Target: type II toxin-antitoxin system VapC family toxin, from Oscillatoriales.

Target sequence: MQALLDTNAFLFWTTNDLKLSSAARNLISNRQNEIFFSIVSAWEIVIKAQISKLSLPDSPEIYIPSRVSYYGFTPLEITMKDVLQIWHLETHHNDPFDRLLIAQAIVNNLPIITADSKFYLYDVTVIW

Starting minibinder sequence: QSEEEILERQYPNEAREISRLAKERMKNASSPEEKERIIAEAIRLLDRADERFWRALEEIERRRQ

A model of the two together, with the target as the first chain:
């Protein structure tokens, strides 16, 4: 099975946070599944760390690549098609990172692992 | 079956129902302004459901300490 992590799901997993649901944990831990990590989430993490809204045990330039590699996540690049898909999103969502992540999920036909119930308003499969 | 597992099962059902009702109301909306009101209310309801979920999960964890 293939699935896309949202930013918080990545952080909950990599810090072993109990807030990660049992369903999400089981999906991510199963080595038969391909788990994507978006460059969008990397960008959000960098910004939040720079403005001190996120504390990490290492700088993002160490933390992100090391955890992506260690857990075998597949990096998901941003394409023109992903960006243009945002134009077609019907629901006004304030967070531009979330909107681009949703667009990537649509373009790539990927379920998204997220605790944010607002994702149910979009044409994406939500896992939590 | 733990309290967390029960909560984790019920929560997605509530979110799906809120979303379904919002989409149904959108089909019957007569103006862009009405559509914006419908979505804003759905977002408010979903945010409240998220808050209840996290609060319930925190309470379960607190009782174990």
């Amino acid at each position: 099975m293939q699935a896309l992590l949202d930013t918080n799901a990545f952080l909950f997993w990599t810090t072993n946070d109990l807030k990660l649901s049992s369903a999400a944990r089981n999906l991510i831990s199963n080595r038969q599944n391909e788990i994507f990590f978006s460059i969008v989430s990397a960008w959000e993490i960098v910004i939040k760390a720079q403005i001190s809204k996120l504390s990490l045990p290492d700088s993002p330039e160490i933390y992100i690549p090391s955890r992506v590699s260690y857990y075998g996540f597949t990096p998901l690049e941003i394409t023109m098609k992903d960006v243009l898909q945002i134009w077609h999103l019907e629901t006004h969502h304030n967070d531009p990172f979330d909107r681009l992540l949703i667009a990537q999920a649509i373009v790539n036909n990927l379920p998204i692992i997220t605790a944010d119930s607002k994702f149910y308003l979009y044409d994406v499969t939500v896992i939590w | 079956q733990s309290e967390e597992e029960i909560l984790e099962r019920q929560y997605p059902n509530e979110a799906r129902e809120i979303s379904r009702l919002a989409k149904e109301r959108m089909k019957n909306a007569s103006s862009p302004e009405e559509k914006e009101r419908i979505i804003a209310e759905a977002i408010r309801l979903l945010d409240r459901a998220d808050e209840r979920f996290w609060r319930a999960l925190e309470e379960i964890e607190r009782r174990r300490q």

All structures and outcomes here are computed predictions, not measurements.

## Trial 1

Q: Is any binding penalty predicted from Glu61 to Gln?

A: None; it's a large predicted bonus. On the binder's second helix, Glu61 only grazes the target's loop residue Leu18, whereas Gln61 hydrogen-bonds to its backbone. An amide can donate a hydrogen bond where a carboxylate cannot, which may contribute. The mutation is kept.

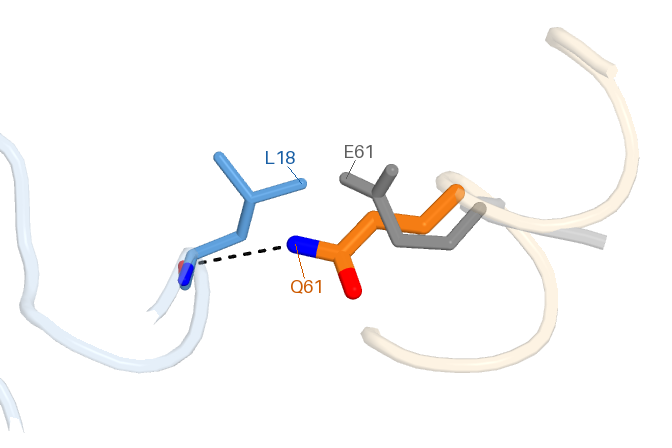
Glu61 to Gln beside target Leu18, with the old side chain gray, the new one orange and target residues blue. Dashes in these pictures mark polar contacts in a single prediction; the text follows the consensus of the predictions, so the two can differ.

## Trial 2

Q: Briefly: Ile39 to His and binding?

A: It greatly impairs predicted binding. Ile39, on the second helix, rests against target Thr91, while histidine meets neighboring His92. This loop may prefer a nonpolar partner to a polar ring. Ile39 stays.

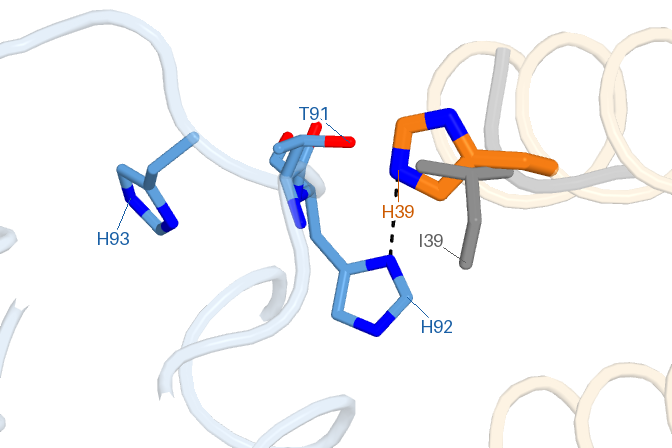
Ile39 to His near target Thr91, His92 and His93.

## Trial 3

Q: How do Ala15 to Lys, Ala42 to Lys, Leu46 to Met and Asp50 to Tyr rate together?

A: Very harmful, the prediction says, and the binder docks differently. Previously, Ala15 lay against target Tyr120, Ala42 brushed Leu121, Leu46 nestled among Ser117, Lys118 and Leu121, and Asp50 hydrogen-bonded to Ser117. Now Tyr50 meets target Thr15 and Pro57, Lys15 and Met46 make only glancing contacts, and Lys42 has no lasting partner. No single mutation can be blamed, and all are dropped.

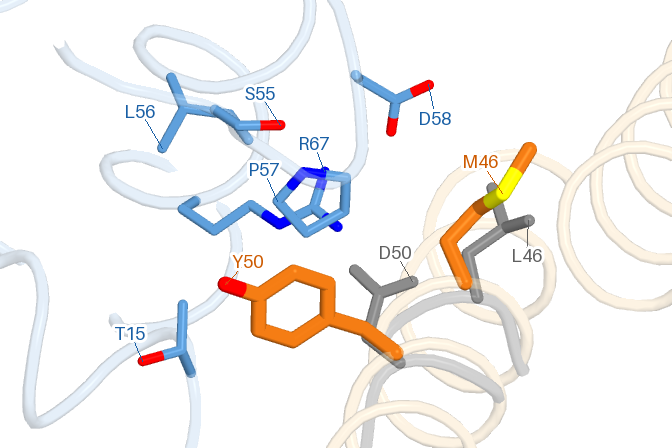
Asp50 to Tyr and Leu46 to Met near target Thr15, Pro57, Asp58 and Arg67, with the old binder laid onto the new pose.

## Trial 4

Q: If we introduce Glu36 to Lys, should we expect the binder to improve?

A: No, expect no meaningful change. Neither side chain at this second-helix position keeps hold of the target, probably why reversing the charge matters so little. Glu36 stays.

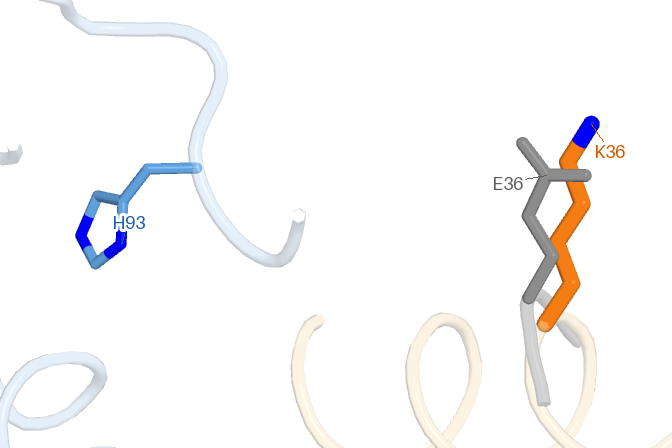
Glu36 to Lys, with target His93.

## Trial 5

Q: May I ask whether Glu8 to Asp, Ala15 to Leu, Ala22 to Gly and Leu46 to Glu are bad news for binding?

A: Yes, very bad news in the prediction, and the binder cannot be placed reliably. Glu8 had hydrogen-bonded to target Ser22, Ala15 met Tyr120, and Ala22 skimmed Leu121. Glutamate puts a charge in Leu46's nonpolar place, and glycine may loosen the first helix, but neither is tested alone. The set is discarded.

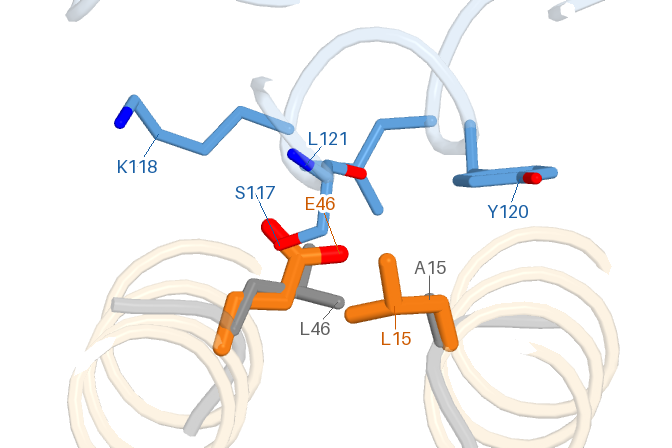
Leu46 to Glu and Ala15 to Leu near target Ser117, Lys118, Tyr120 and Leu121, with the variant laid onto the earlier pose.

## Trial 6

Q: Any binding penalty from Arg16 to His, Glu36 to Ser, Ile43 to Met and Trp54 to Asn?

A: Yes, a heavy predicted penalty, with no trustworthy placement. Arg16 had leaned on target Tyr120, Ile43 on Lys118, and Trp54 on Lys19 and Ala115; Glu36 had no regular partner. Losing the broad tryptophan ring is one plausible cause. None is kept.

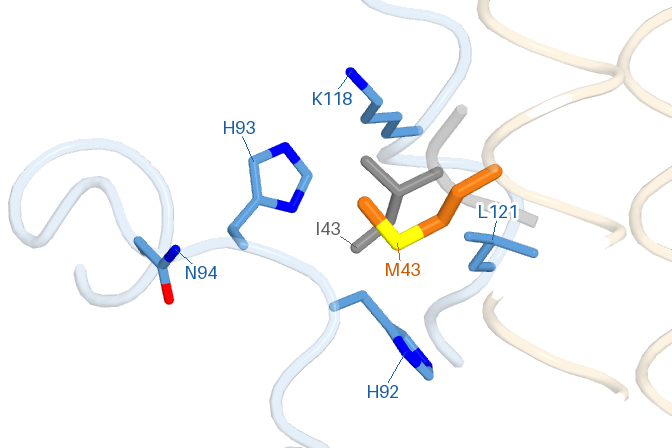
Ile43 to Met near target His92, His93, Asn94, Lys118 and Leu121.

## Trial 7

Q: In short, what does Gln61 to Lys do to binding?

A: It sharply impairs modelled binding. Lysine retains the hydrogen bond to target Leu18's backbone and even presses against that residue, so the contacts don't explain the loss. With glutamate also faring much worse than glutamine, an uncharged side chain may suit this spot. Gln61 stays.

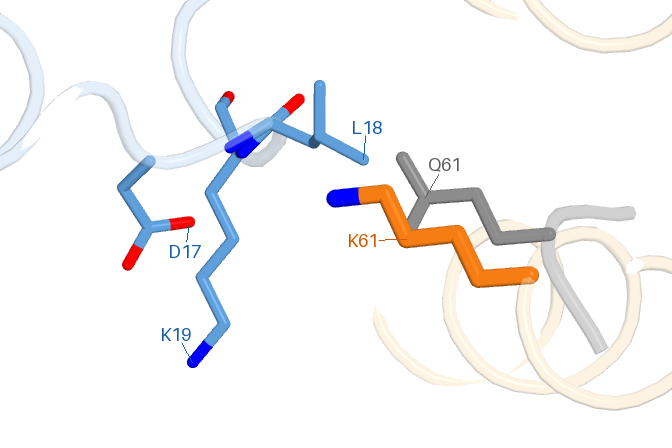
Gln61 to Lys beside target Asp17, Leu18 and Lys19.

## Trial 8

Q: How would you rate Arg16 to Trp?

A: Very harmful to predicted binding, most likely. Both side chains lie against target Tyr120 from the first helix. However, binder Ser19 loses its hydrogen bond to Tyr120's backbone and gains contact with Leu121, suggesting that the bulky ring shifts the local fit. Arg16 stays.

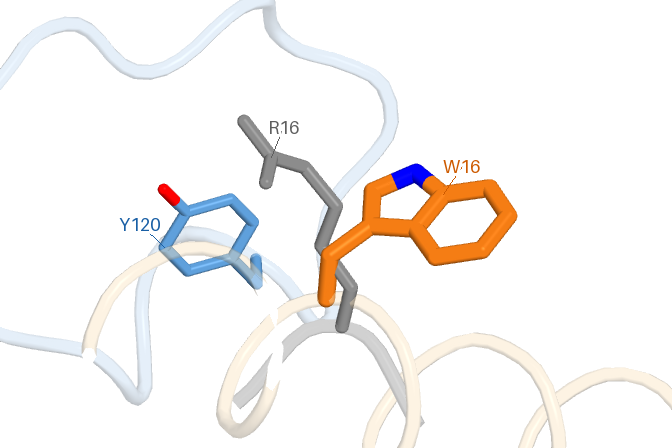
Arg16 to Trp beside target Tyr120.

## Trial 9

Q: Should we expect improvement from Ala15 to Val with Ile39 to His?

A: No, expect a steep decline. Val15 reaches target Ser117 as well as Tyr120, and His39 hydrogen-bonds to His92. Despite other added contacts, binder Tyr11 loses its hydrogen bond to target Ala115, and Leu46's backbone loses one to Ser117. His39 already fares badly alone, so valine need not be responsible. Both are dropped.

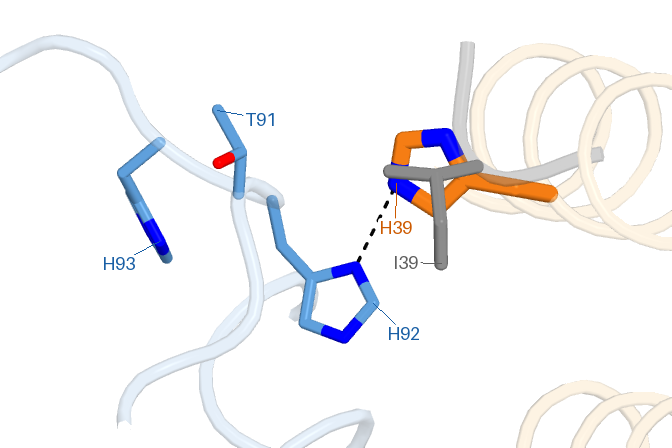
Ile39 to His near target Thr91, His92 and His93.

## Trial 10

Q: If you don't mind my asking, is Leu46 to Tyr bad news for binding?

A: Yes, the prediction is much worse, and the binder's position becomes uncertain. Leucine fits against Ser117, Lys118 and Leu121 of a short target helix. A long, rigid ring with a polar tip probably fits that space poorly. Leu46 stays.

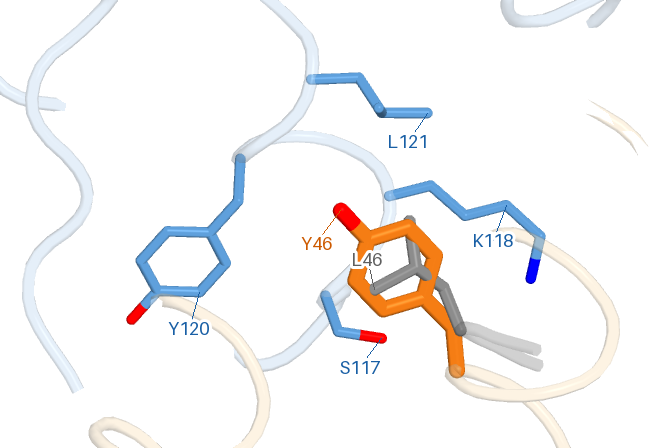
Leu46 to Tyr near target Ser117, Lys118, Tyr120 and Leu121.

## Trial 11

Q: Is there a binding penalty from Tyr11 to Thr, Ala22 to Trp, Asp47 to Tyr and Asp50 to Thr?

A: Yes, a large computed penalty, and no dependable binding arrangement emerges. The set replaces Tyr11's hydrogen-bond donor to target Ala115, Asp47's salt-bridging charge at Lys118 and Asp50's carboxylate at Ser117, while adding bulk near Leu121. Any of these could matter, and all are discarded.

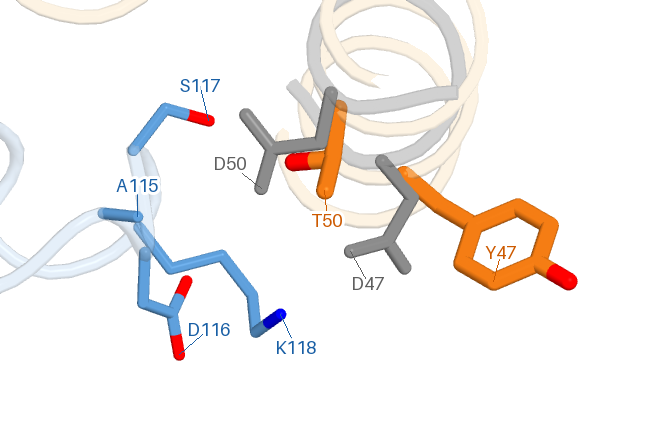
Asp50 to Thr and Asp47 to Tyr near target Ala115, Asp116, Ser117 and Lys118, with the variant laid onto the earlier pose.

## Trial 12

Q: Briefly: Arg16 to Lys with Phe53 to Tyr, and binding?

A: The pair improves predicted binding. Lys16 lies against target Tyr120 as arginine did. On the second helix, Phe53 only brushed target Trp128, whereas Tyr53 hydrogen-bonds to it. The added hydroxyl is a plausible contributor, though neither mutation is isolated. Both enter the best design so far.

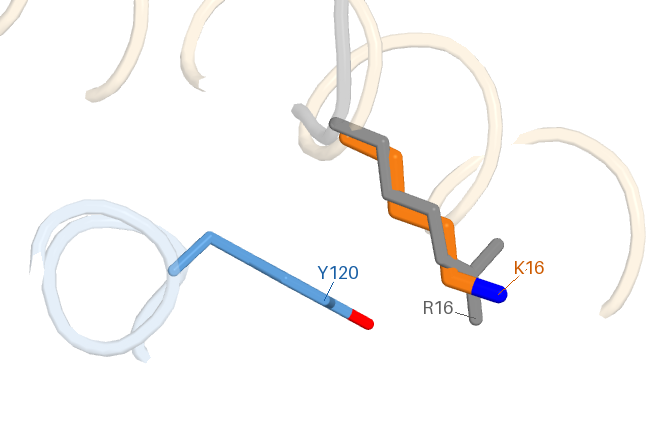
Arg16 to Lys beside target Tyr120.

## Trial 13

Q: How do you rate Tyr11 to Gln, Lys16 to Arg, Leu46 to Gln and Tyr53 to Trp together?

A: Strongly harmful, by the prediction. Gln11 keeps the bond to target Ala115 and adds one to Ser117, and Arg16 still meets Tyr120. But Gln46 loses target Leu121, Trp53 loses Trp128, and binder Lys23 and Gln61 give up hydrogen bonds. These losses apparently outweigh the gains, which include a salt bridge from binder Glu58 to target Lys19. The set is dropped.

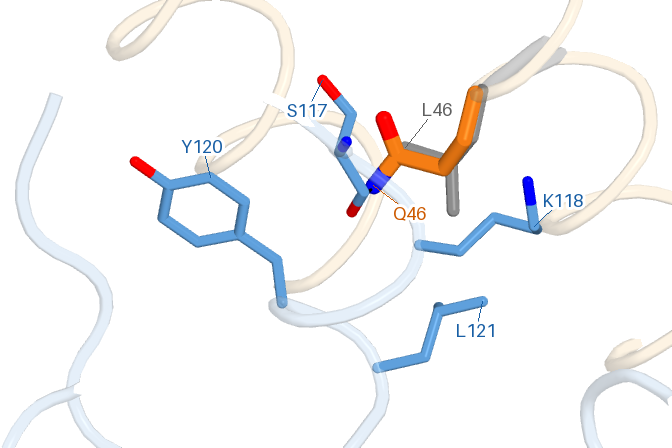
Leu46 to Gln near target Ser117, Lys118, Tyr120 and Leu121.

## Trial 14

Q: If we introduce Glu8 to Asp and Ser19 to Ala, should the binder improve?

A: No, little change is expected. The shorter Asp8 still reaches target Ser21 and Ser22's backbone but loses the bond to Ser22's side chain. Ala19 gives up the bond to Tyr120's backbone and touches Leu121. Binder Tyr11 gains contacts with target Ser117 and Trp128, perhaps compensating. Neither mutation is kept.

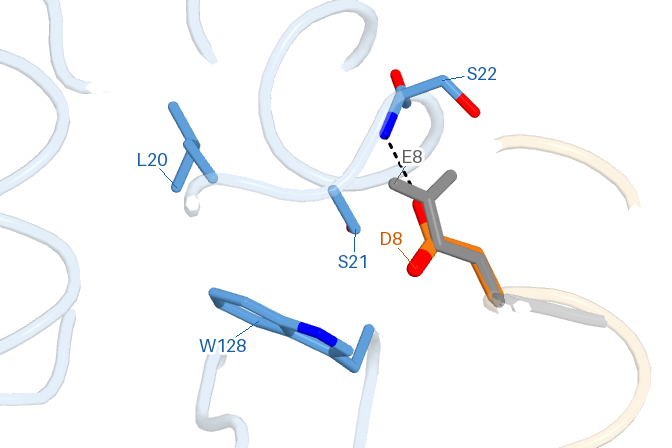
Glu8 to Asp near target Leu20, Ser21, Ser22 and Trp128.

## Trial 15

Q: I would like to ask whether Ile39 to Met is bad news for binding.

A: No, the prediction is neither good nor bad. Ile39, by now resting on target His92, gives way to a methionine against Thr91. Either nonpolar chain seems acceptable where histidine is not. Ile39 stays.

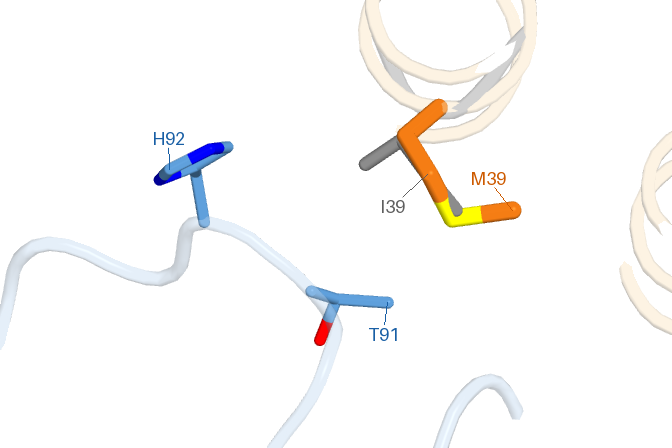
Ile39 to Met beside target Thr91 and His92.

## Trial 16

Q: Any binding penalty from Ala22 to Leu with Leu46 to His?

A: Yes, a large one is predicted. Leu22 only skims target His92 and Leu121. His46 keeps leucine's contacts and adds hydrogen bonds to Ser117, but binder Lys23 lets go of Tyr120 and Leu121, and Asp50 sits less closely against Ser117. Either larger side chain might disturb its neighbors. Both are dropped.

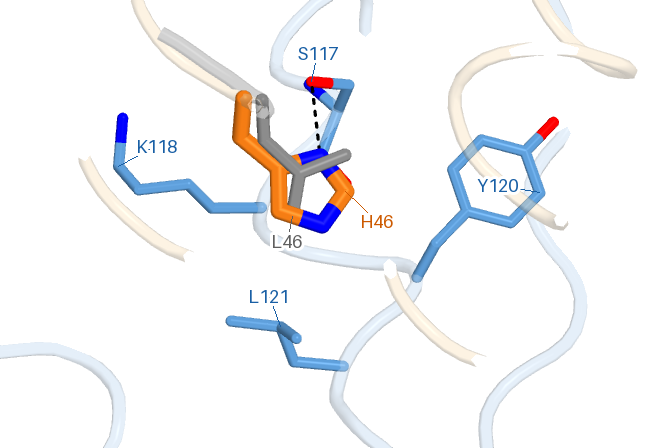
Leu46 to His near target Ser117, Lys118, Tyr120 and Leu121.

## Trial 17

Q: In brief, how do Tyr11 to Lys, Ile43 to Val, Ala49 to Leu and Trp54 to Phe affect binding?

A: They improve predicted binding. Lys11 keeps the hydrogen bond to target Ala115's backbone and adds one to Ser117. Val43 still meets Lys118, and Leu49 grazes Ser117 where alanine had no lasting contact. Phe54 retains target Lys19 and Ala115 but loses Phe12.

Binder Asp47 draws closer to target Lys118 and the like-charged Asp116, Gln61 settles against Leu18, and Leu46's backbone bond to Ser117 disappears. The credit cannot be divided, and all four join the best design so far.

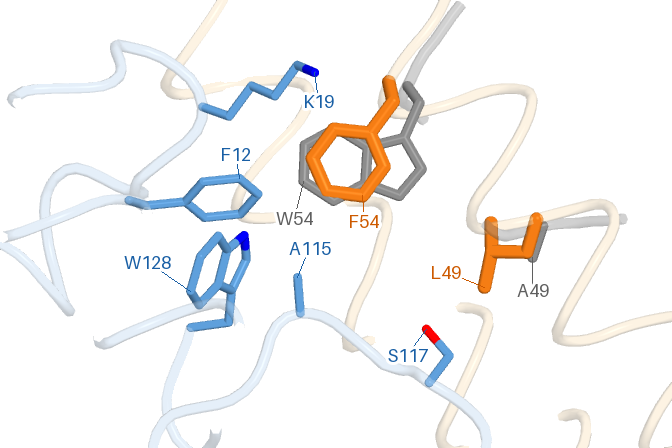
Trp54 to Phe and Ala49 to Leu near target Phe12, Lys19, Ala115, Ser117 and Trp128.

## Trial 18

Q: How does Ser19 to Ala rate on its own?

A: Neutral for predicted binding, most likely. Alanine stays against target Tyr120 and trades serine's hydrogen bond to that backbone for contact with Leu121. The bond therefore seems replaceable. Ser19 stays.

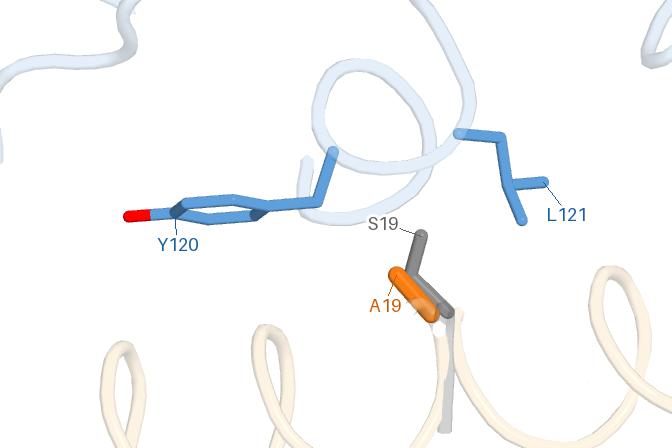
Ser19 to Ala beside target Tyr120 and Leu121.

## Trial 19

Q: Should we expect the binder to improve with Phe54 to Asp?

A: No, expect a decline. Phenylalanine covers target Lys19 and Ala115, while aspartate holds neither, despite the lysine's opposite charge. Binder Lys11 and Tyr53 also lose their hydrogen bonds to Ser117 and Trp128. A broad nonpolar ring seems to steady this region. Phe54 stays.

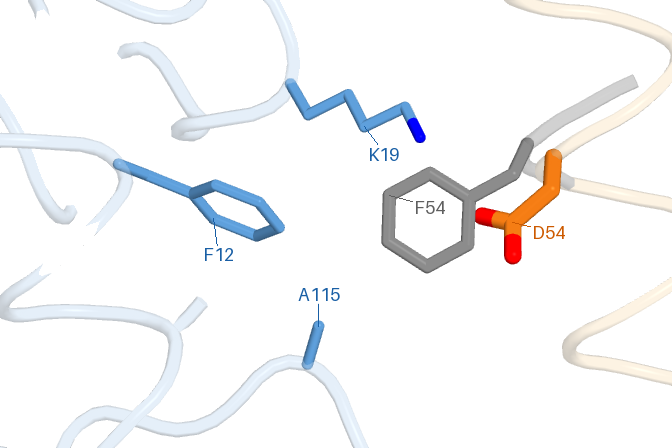
Phe54 to Asp near target Phe12, Lys19 and Ala115.

## The final design

The overall best comes from trial 17 and also carries the mutations of trials 1 and 12. Its interface is confidently modelled, and its predicted binding is far better than the start's.

Final sequence: QSEEEILERQKPNEAKEISRLAKERMKNASSPEEKERIIAEAVRLLDRLDERYFRALEEIQRRRQ

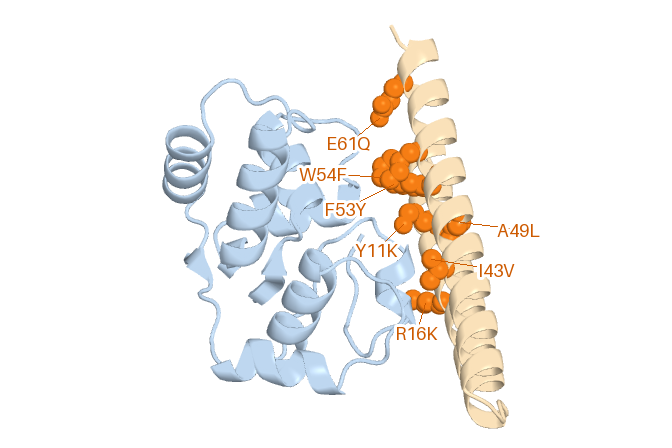
The final complex, with the target pale blue, the binder pale orange and side chains that differ from the start as orange spheres.

## What this target wants

The predictions favor a binder gripping the target from Ala115 to Leu121. Leucine suits binder position 46, where every variant with a replacement fares far worse, though only tyrosine is tested alone. Around it, Val43 meets target Lys118, Asp47 forms a salt bridge with it, Asp50 hydrogen-bonds to Ser117, and Lys11 to Ala115 and Ser117. Target Tyr120 is met by small residues at binder positions 15 and 19 and a flexible, positive one at 16.

Elsewhere, the predictions favor an aromatic ring at binder position 54 against target Lys19, a neutral amide at 61 for Leu18's backbone, and a nonpolar chain at 39. Tyr53 and Glu8 supply hydrogen bonds to target Trp128 and Ser22, though neither is tested alone.

They disfavor tryptophan at 16, histidine at 39, tyrosine at 46, aspartate at 54 and either charge at 61, and they give no reliable reward for extra hydrogen bonds that come at the expense of neighboring contacts.